# Editing a minibinder against a TACK group NYN domain-containing protein

The binder covers a mostly helical surface of an NYN domain-containing protein from the TACK group, where methionine and leucine side chains lie among serines and charged residues, next to a loop and a strand. The binder is a helical miniprotein of 88 residues. All structures here are computer models, and every effect on binding is predicted from them rather than measured.

Target sequence: MKLVKKGKSFDPRDEVLKVLQKIGFNITLEEKIRGSSGIYHQIDFLAEKGDKRIAISVLDGDINMRKAMSLSLKKLDMGLDYIVISGEIPDEIKFMLKESGIIIIDNFNFNELEEKLKKLL

Starting binder: MSEEFKRIFEEFLIKVREQEKDPDVDPRQVFLAYLIAAIEIFEEDPSEEAYKKFYEGLKKIKEFAKKHGFDDIVRFLDMELRGLEKEQ

Computed backbone of the complex, before any changes:
Amino acid sequence: MKLVKKGKSFDPRDEVLKVLQKIGFNITLEEKIRGSSGIYHQIDFLAEKGDKRIAISVLDGDINMRKAMSLSLKKLDMGLDYIVISGEIPDEIKFMLKESGIIIIDNFNFNELEEKLKKLL
Amino acid sequence: MSEEFKRIFEEFLIKVREQEKDPDVDPRQVFLAYLIAAIEIFEEDPSEEAYKKFYEGLKKIKEFAKKHGFDDIVRFLDMELRGLEKEQ
């Protein structure tokens, strides 16, 4: 029985960077955004093109209710377009995040990411 | 017993009253800062007692946000309270 070796190691942040560069965003890594509260929020990418500023977070773990509340408040406080890229998200939690104005890319679907980024331009 | 939420809520009330005296300060900042602090405490303490205190605290903050006319904060709290009720 022959074991199929996976190609390269998967790093979702590398794929995000490739999509952003393809579209021509200016990218800042591991940025902290000062919210209207005066509190700084960590994000994985700040993507800028023209007048557009988009915050992007890549989450490796499960998103439970407590994390969803934290993300929703972060979105409200930052006041930026906010994209959350993750694996599988329960439908109930996905609904909460979308109602907060968060753009969700679940199951690491990077084809959807490129499409949504182009629409924000 | 999680008395941390009580102390933070009392501090919130004091700070809201202080910022009402300064017309150059947006009192929404105090609401958002308190909510961030409360969620951080809630994330660190998964107990059922902390859940109940957190839920009651959010309900009280919503009433104050209504009185101040902060519709976006009220809308956020309505949604979060609804989500917490479903987890039960």

At the start, binder helix 2 lays Leu35, Ile36 and Ile39 against target Leu73, with Gln29 at target Ser36 and Ser37 and Phe42 at target Arg66. Binder Phe54 in helix 3 joins Glu80 and Leu84 in helix 4 around target Met69. Each candidate is made from the template, meaning the best design so far, and is compared with it.

Candidate 1. Introduce p.Leu35Lys/p.Glu80Asp and what you get is a large decline in predicted binding. In the template, binder Leu35 rests on target Leu73 and binder Glu80 on target Met69. The variant cannot be placed reliably on the target, so its contacts are unknown. A charge facing leucine and a shorter side chain facing methionine could each cost nonpolar contact, and this pair does not separate them. Neither edit is kept.

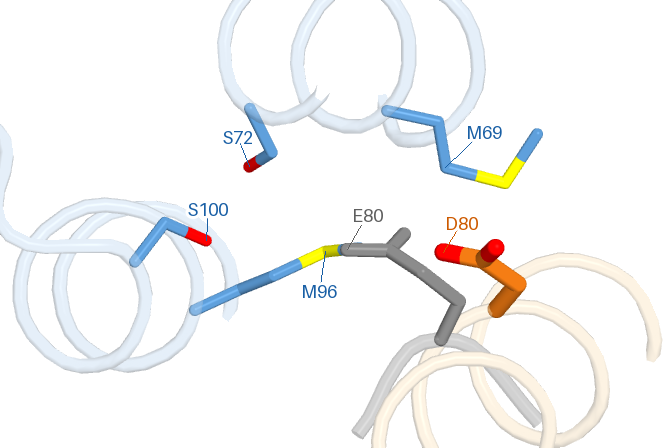
Close-up of p.Glu80Asp with target Met69, Ser72, Met96 and Ser100, showing the old side chain in gray, the new one in orange and target residues in blue. These views use one predicted model apiece and draw its polar contacts as dashes; only those that persist from model to model count as bonds in the text.

Candidate 2. For the p.Ala33Leu/p.Leu58Glu variant, the computed binding affinity declines sharply. Binder Ala33 in helix 2 only grazes target Ser37 and Ile39, as binder Leu58 in helix 3 does target Met69. No dependable model of the edited complex emerges. Leucine may be too bulky at 33, or glutamate at 58 may disturb the binder's own fold. The template stands.

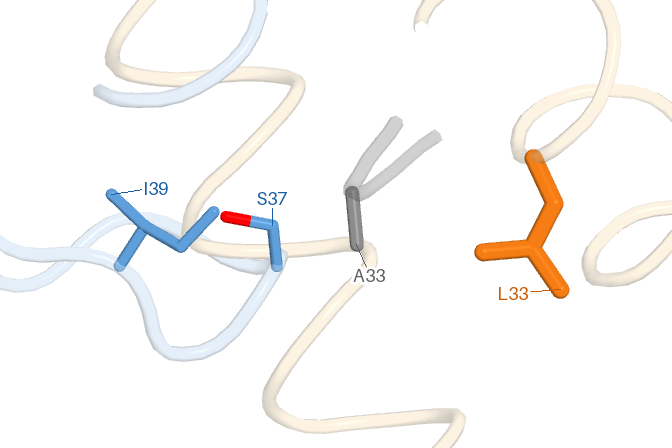
The p.Ala33Leu edit laid onto the template's pose, with target Ser37 and Ile39.

Candidate 3. If the binder is given p.Met79Leu, it is predicted to bind the target better. Binder Met79 in helix 4 lies against target Met96, Glu99 and Ser100, and leucine retains Met96 and Glu99. No added contact explains the gain, though a less flexible hydrophobic side chain may settle there at lower cost. This candidate becomes the template.

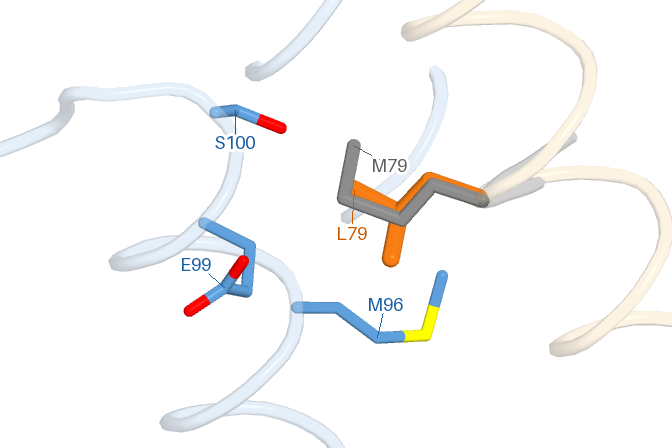
The p.Met79Leu edit with target Met96, Glu99 and Ser100.

Candidate 4. Introduce p.Leu35Lys/p.Asp45Glu and what you get is a steep decline in modelled binding. Beforehand, binder Leu35 touches target Leu73, and the backbone of binder Asp45, in a loop, hydrogen-bonds to target Arg66. Afterwards the binding arrangement is uncertain. The lysine, shared with candidate 1, is the likelier cause, since aspartate to glutamate is chemically mild, but the pair does not prove it. Both edits are dropped.

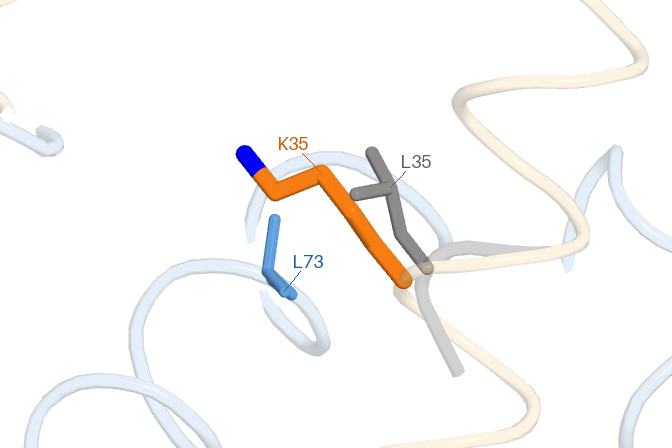
The p.Leu35Lys edit with target Leu73.

Candidate 5. For the p.Ala33Ser/p.Phe76Leu variant, the predicted affinity improves. Where alanine merely brushes target Ser37, binder Ser33 forms a hydrogen bond to its backbone. In helix 4, the binder's new Leu76 meets target Ser72, Leu73 and Leu76, just as phenylalanine does, while binder Glu87 loses touch with target Met65. The gain could come from the hydrogen bond, an easier fit of the smaller side chain, or both. Both edits pass into the template.

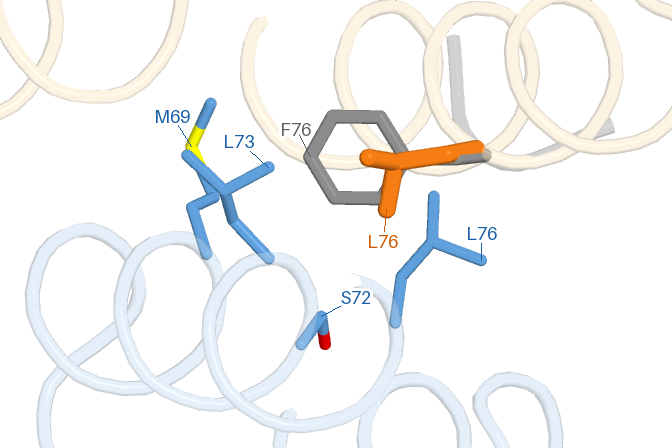
The binder's p.Phe76Leu edit with target Met69, Ser72, Leu73 and Leu76.

Candidate 6. If the binder is given p.Gln29Arg, it is expected to bind about as well as before. Arginine preserves glutamine's contact with target Ser37 and the hydrogen bond to that residue's backbone, but brings a positive charge near target Arg34. Binder Ser33 loses its hydrogen bond, and binder Glu87 regains target Met65. These changes may offset one another, and the edit is not adopted.

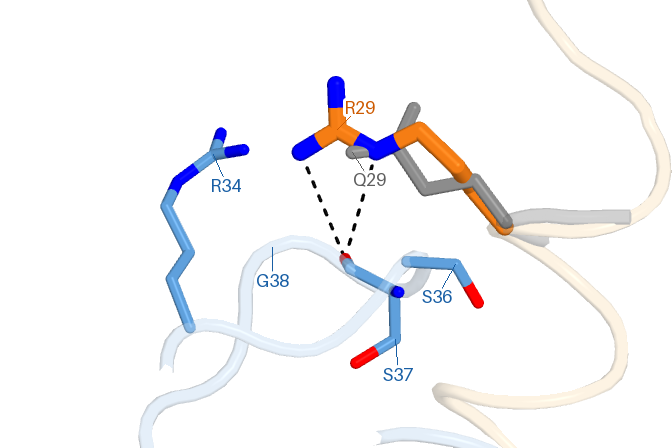
The p.Gln29Arg edit with target Arg34, Ser36, Ser37 and Gly38.

Candidate 7. Introduce p.Phe42Asp/p.Leu58Asp and the prediction is a large decline in binding. Binder Asp42 stays against target Arg66, exchanging a backbone hydrogen bond for a salt bridge, while Asp58 has no stable partner on the target. Among other shifts, binder Arg75 gains a salt bridge to target Glu99, but binder Phe54 leaves target Met69 and binder Ser33 and Asp45 lose their hydrogen bonds. New charge pairs apparently cannot repay the removal of these hydrophobic side chains. The template is unchanged.

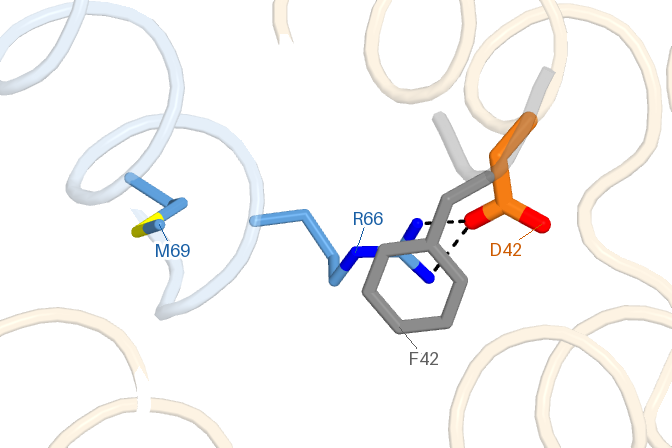
The p.Phe42Asp edit with target Arg66 and Met69.

Candidate 8. For the p.Glu80Phe variant, the modelled affinity improves. Binder Glu80 touches only target Met69, whereas phenylalanine also reaches target Ser72 and Met96. Binder Phe42 now meets Met69 too, although the Ser33 hydrogen bond disappears. Methionine sits well against aromatic rings, so a ring spanning the target's methionines plausibly suits this spot better than a carboxylate. The edit joins the template.

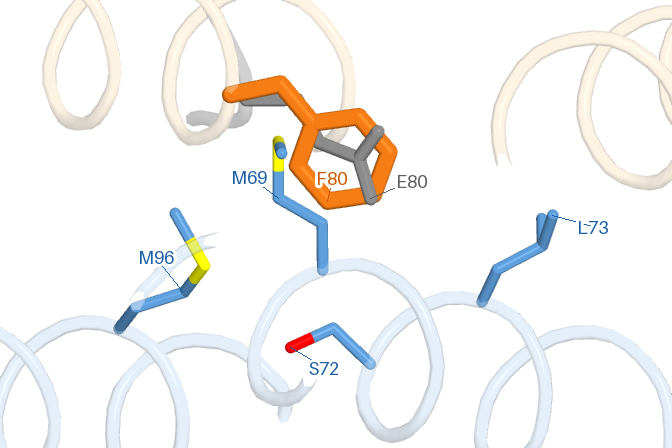
The p.Glu80Phe edit with target Met69, Ser72, Leu73 and Met96.

Candidate 9. If the updated template is given p.Gln29Arg, it is predicted to bind much the same. Binder Arg29 still leans on target Ser37 but lacks glutamine's hydrogen bond to the backbone of target Ser36. Binder Leu32 picks up target Leu76 as binder Glu43 lets go of target Arg66. As in candidate 6, either long polar side chain seems acceptable beside this loop. Gln29 stays.

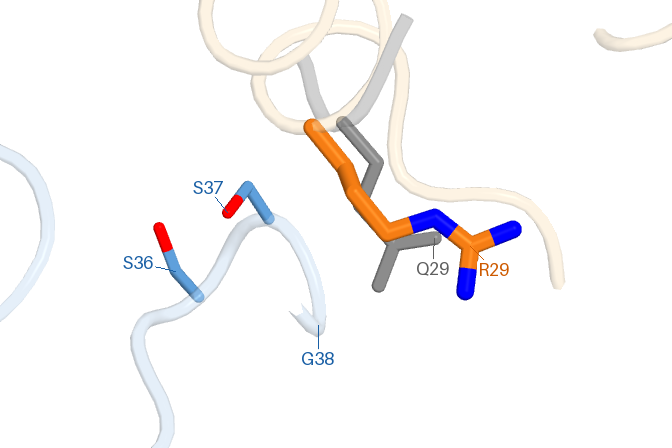
The p.Gln29Arg edit with target Ser36, Ser37 and Gly38.

Candidate 10. Introduce p.Pro46Ile and what you get is a decline in computed binding. Isoleucine makes fuller contact with target Arg66 than the binder's loop proline does. Binder Glu43 also gains a salt bridge to target Lys67, and binder Ile36 reaches target Asp77. These additions do not explain the decline; perhaps proline's rigid ring holds the loop in a useful shape. The template keeps Pro46.

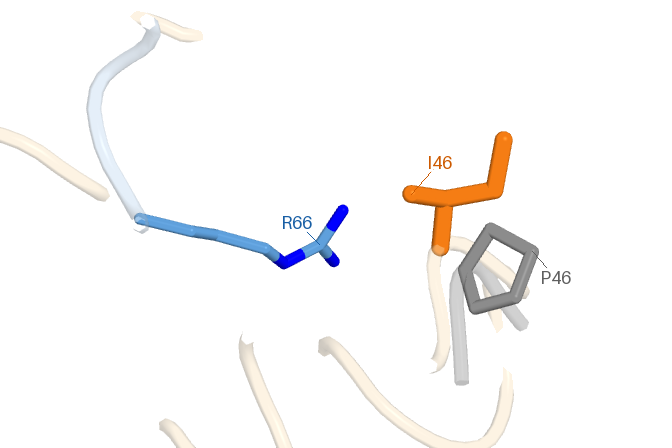
The p.Pro46Ile edit with target Arg66.

Candidate 11. For the p.Ile39Val variant, the predicted affinity holds steady. Binder Val39 covers target Met69, Ser70 and Leu73 as isoleucine does. Binder Leu32 and Phe80 add contacts with target Leu76 and Leu73, respectively. A slightly smaller branched hydrophobic residue appears sufficient here, but it brings no clear advantage and is not carried forward.

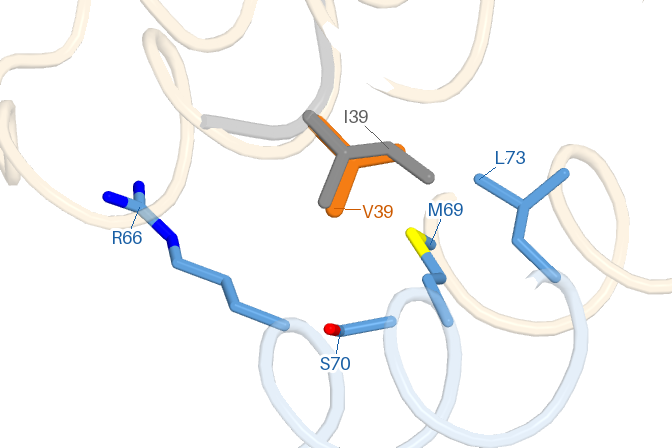
The binder's p.Ile39Val edit with target Arg66, Met69, Ser70 and Leu73.

Candidate 12. If the binder is given p.Arg75His, it is expected to bind about equally well. Binder Arg75 in helix 4 forms a salt bridge with target Glu99 and a hydrogen bond to its backbone, and histidine keeps only the hydrogen bond. Some contacts with target Arg66 and Met69 also lapse, while binder Leu32 gains target Leu76. The salt bridge seems to contribute little overall. Arg75 remains in the template.

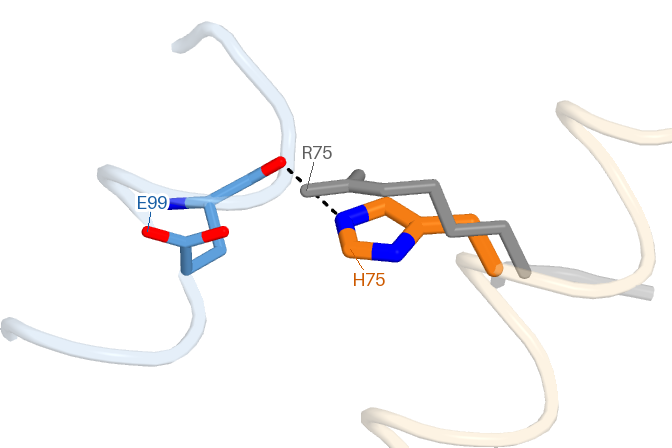
The p.Arg75His edit with target Glu99.

Candidate 13. Introduce p.Asp72Asn and the result is weaker predicted binding. Binder Asp72 in helix 4 sits against target Leu76, but asparagine finds no lasting contact. Binder Leu76 also parts from target Ser72, and binder Glu43 from target Arg66. Because the old and new side chains are similar in size, the charge may help position this part of the helix. The edit is discarded.

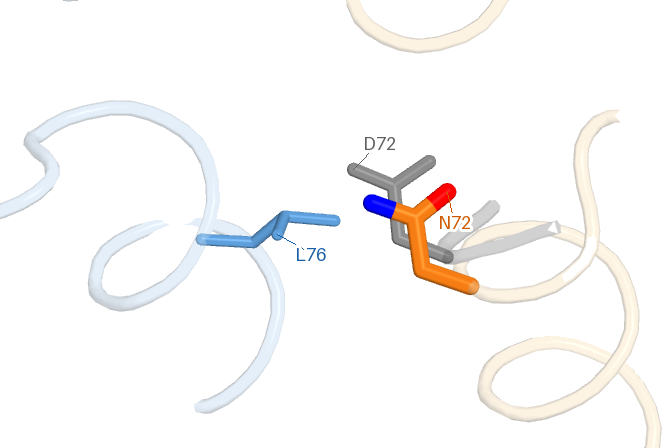
The p.Asp72Asn edit with target Leu76.

Candidate 14. For the p.Phe54Asn variant, the computed affinity declines. The ring of binder Phe54 reaches target Met69, which the small polar asparagine does not. Binder Phe42 also loses Met69 and its backbone hydrogen bond to target Arg66. Binder Leu76 comes into contact with Met69, but apparently cannot restore the nonpolar cover around it. Phe54 is retained.

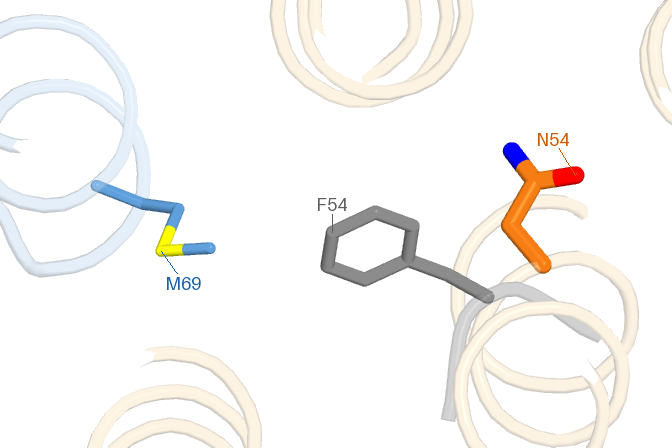
The p.Phe54Asn edit with target Met69.

Candidate 15. If the binder is given p.Leu35Arg, it is predicted to bind far worse. The edit removes the leucine that faces target Leu73, and the complex can no longer be modelled with confidence. This time position 35 changes alone. Together with the lysine variants in candidates 1 and 4, it suggests that a long, positively charged side chain is poorly tolerated at this hydrophobic contact. The template stands.

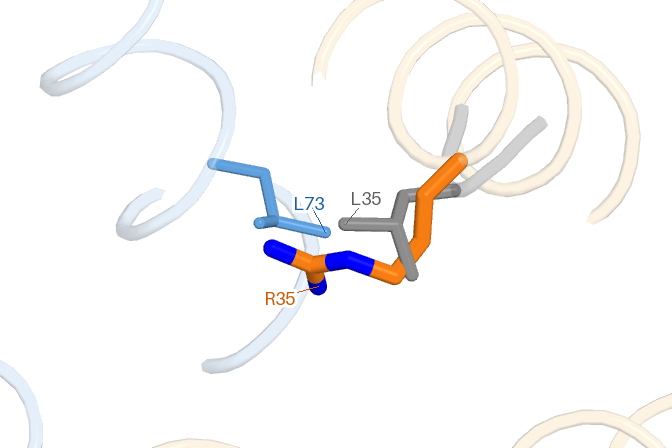
The p.Leu35Arg edit with target Leu73.

Candidate 16. Introduce p.Glu43Lys and what you get is no real shift in modelled binding. Binder Glu43 in helix 2 lies along target Arg66, while lysine only skims target Arg66 and Ser70. Binder Leu32 gains target Leu76. Tolerance of a charge reversal suggests that this position adds little through attraction to the arginine. The edit is not kept.

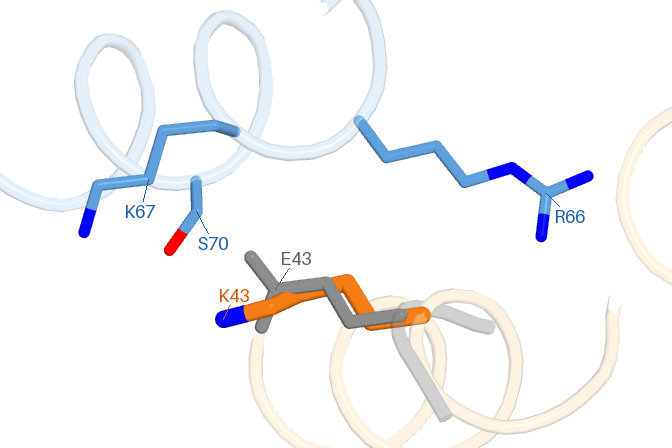
The p.Glu43Lys edit with target Arg66, Lys67 and Ser70.

Candidate 17. For the p.Gln29Arg/p.Ile36Asn variant, the predicted affinity holds steady. Binder Arg29 stays on target Ser37, loses the hydrogen bond to target Ser36 and approaches the like-charged target Arg34. Binder Ile36 touches target Ile39, His41 and Leu73, of which asparagine keeps only Ile39. The lost contacts carry no evident cost, perhaps because they lie toward the edge of the interface. Neither edit is adopted.

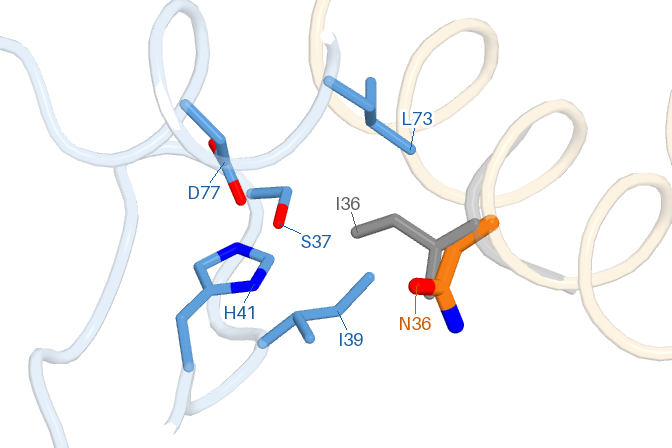
The p.Ile36Asn edit with target Ser37, Ile39, His41, Leu73 and Asp77.

Candidate 18. If the binder is given p.Ile39Asp, it is expected to bind much worse. Binder Ile39 lies across target Met69, Ser70 and Leu73. Aspartate keeps Leu73, hydrogen-bonds to Ser70, and makes a salt bridge and a backbone hydrogen bond with target Arg66. However, both it and binder Phe42 lose Met69, and Phe42 loses its own bond to Arg66. Since valine is tolerated, the likely costs are lost hydrophobic contact and the stripping of water from a carboxylate. The template keeps isoleucine.

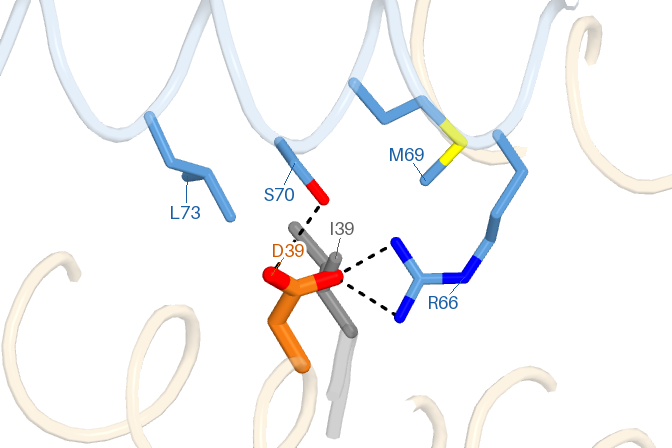
The binder's p.Ile39Asp edit with target Arg66, Met69, Ser70 and Leu73.

Candidate 19. Introduce p.Ile36Asn/p.Glu87Met and predicted binding scarcely shifts. Binder Asn36 holds on to target Ile39 and Leu73 but not His41, and binder Met87 in helix 4 meets target Met65 as glutamate does. Binder Phe42 slips off target Met69, and binder Glu43 off target Arg66. With candidate 17, this suggests some latitude at 36, although asparagine is never tried alone. The template is unchanged.

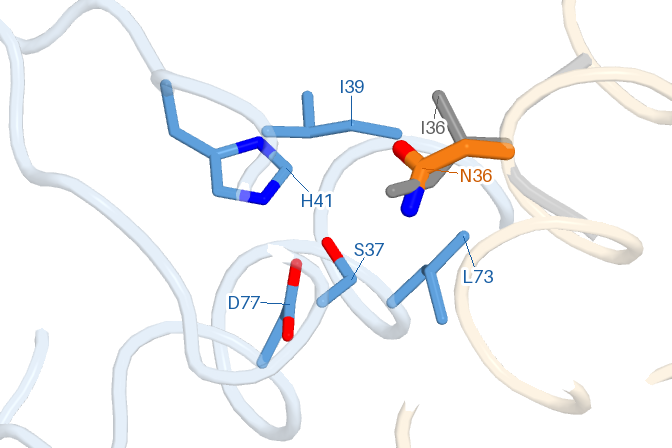
The p.Ile36Asn edit with target Ser37, Ile39, His41, Leu73 and Asp77.

The best design is candidate 8, which carries p.Ala33Ser/p.Phe76Leu/p.Met79Leu/p.Glu80Phe. It is predicted to bind far better than the starting binder, and its interface is modelled with confidence.

Final binder: MSEEFKRIFEEFLIKVREQEKDPDVDPRQVFLSYLIAAIEIFEEDPSEEAYKKFYEGLKKIKEFAKKHGFDDIVRLLDLFLRGLEKEQ

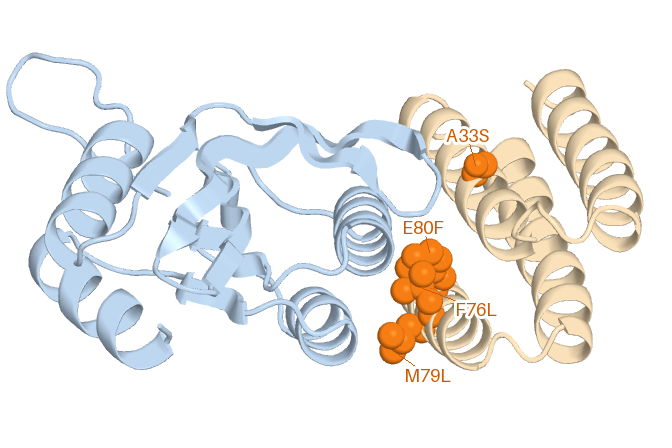
The whole final complex, with the target in pale blue, the binder in pale orange and the side chains that differ from the start as orange spheres.

Against this target, the predictions favor hydrophobic cover over target Met69, Leu73 and Met96. On the binder, that means leucine at 35, isoleucine or valine at 39, phenylalanine at 54 and 80, and leucine over methionine at 79. Leucine at 76 and serine at 33 are supported only as a pair, and the serine's hydrogen bond is absent from the final model. Binder Pro46 and Asp72 are each preferred to the replacement tried, possibly for their effect on local shape.

The predictions leave more freedom at binder positions 29, 43 and 75, where other polar side chains serve about as well, and, judging from paired edits, at 36 and 87. They disfavor positive charge at 35, aspartate at 39 and asparagine at 54. Acidic replacements for binder Phe42 and Leu58 also look risky, though they appear only in combinations. In particular, the predictions favor keeping the hydrophobic side chains around target Met69 over trading them for a salt bridge to target Arg66.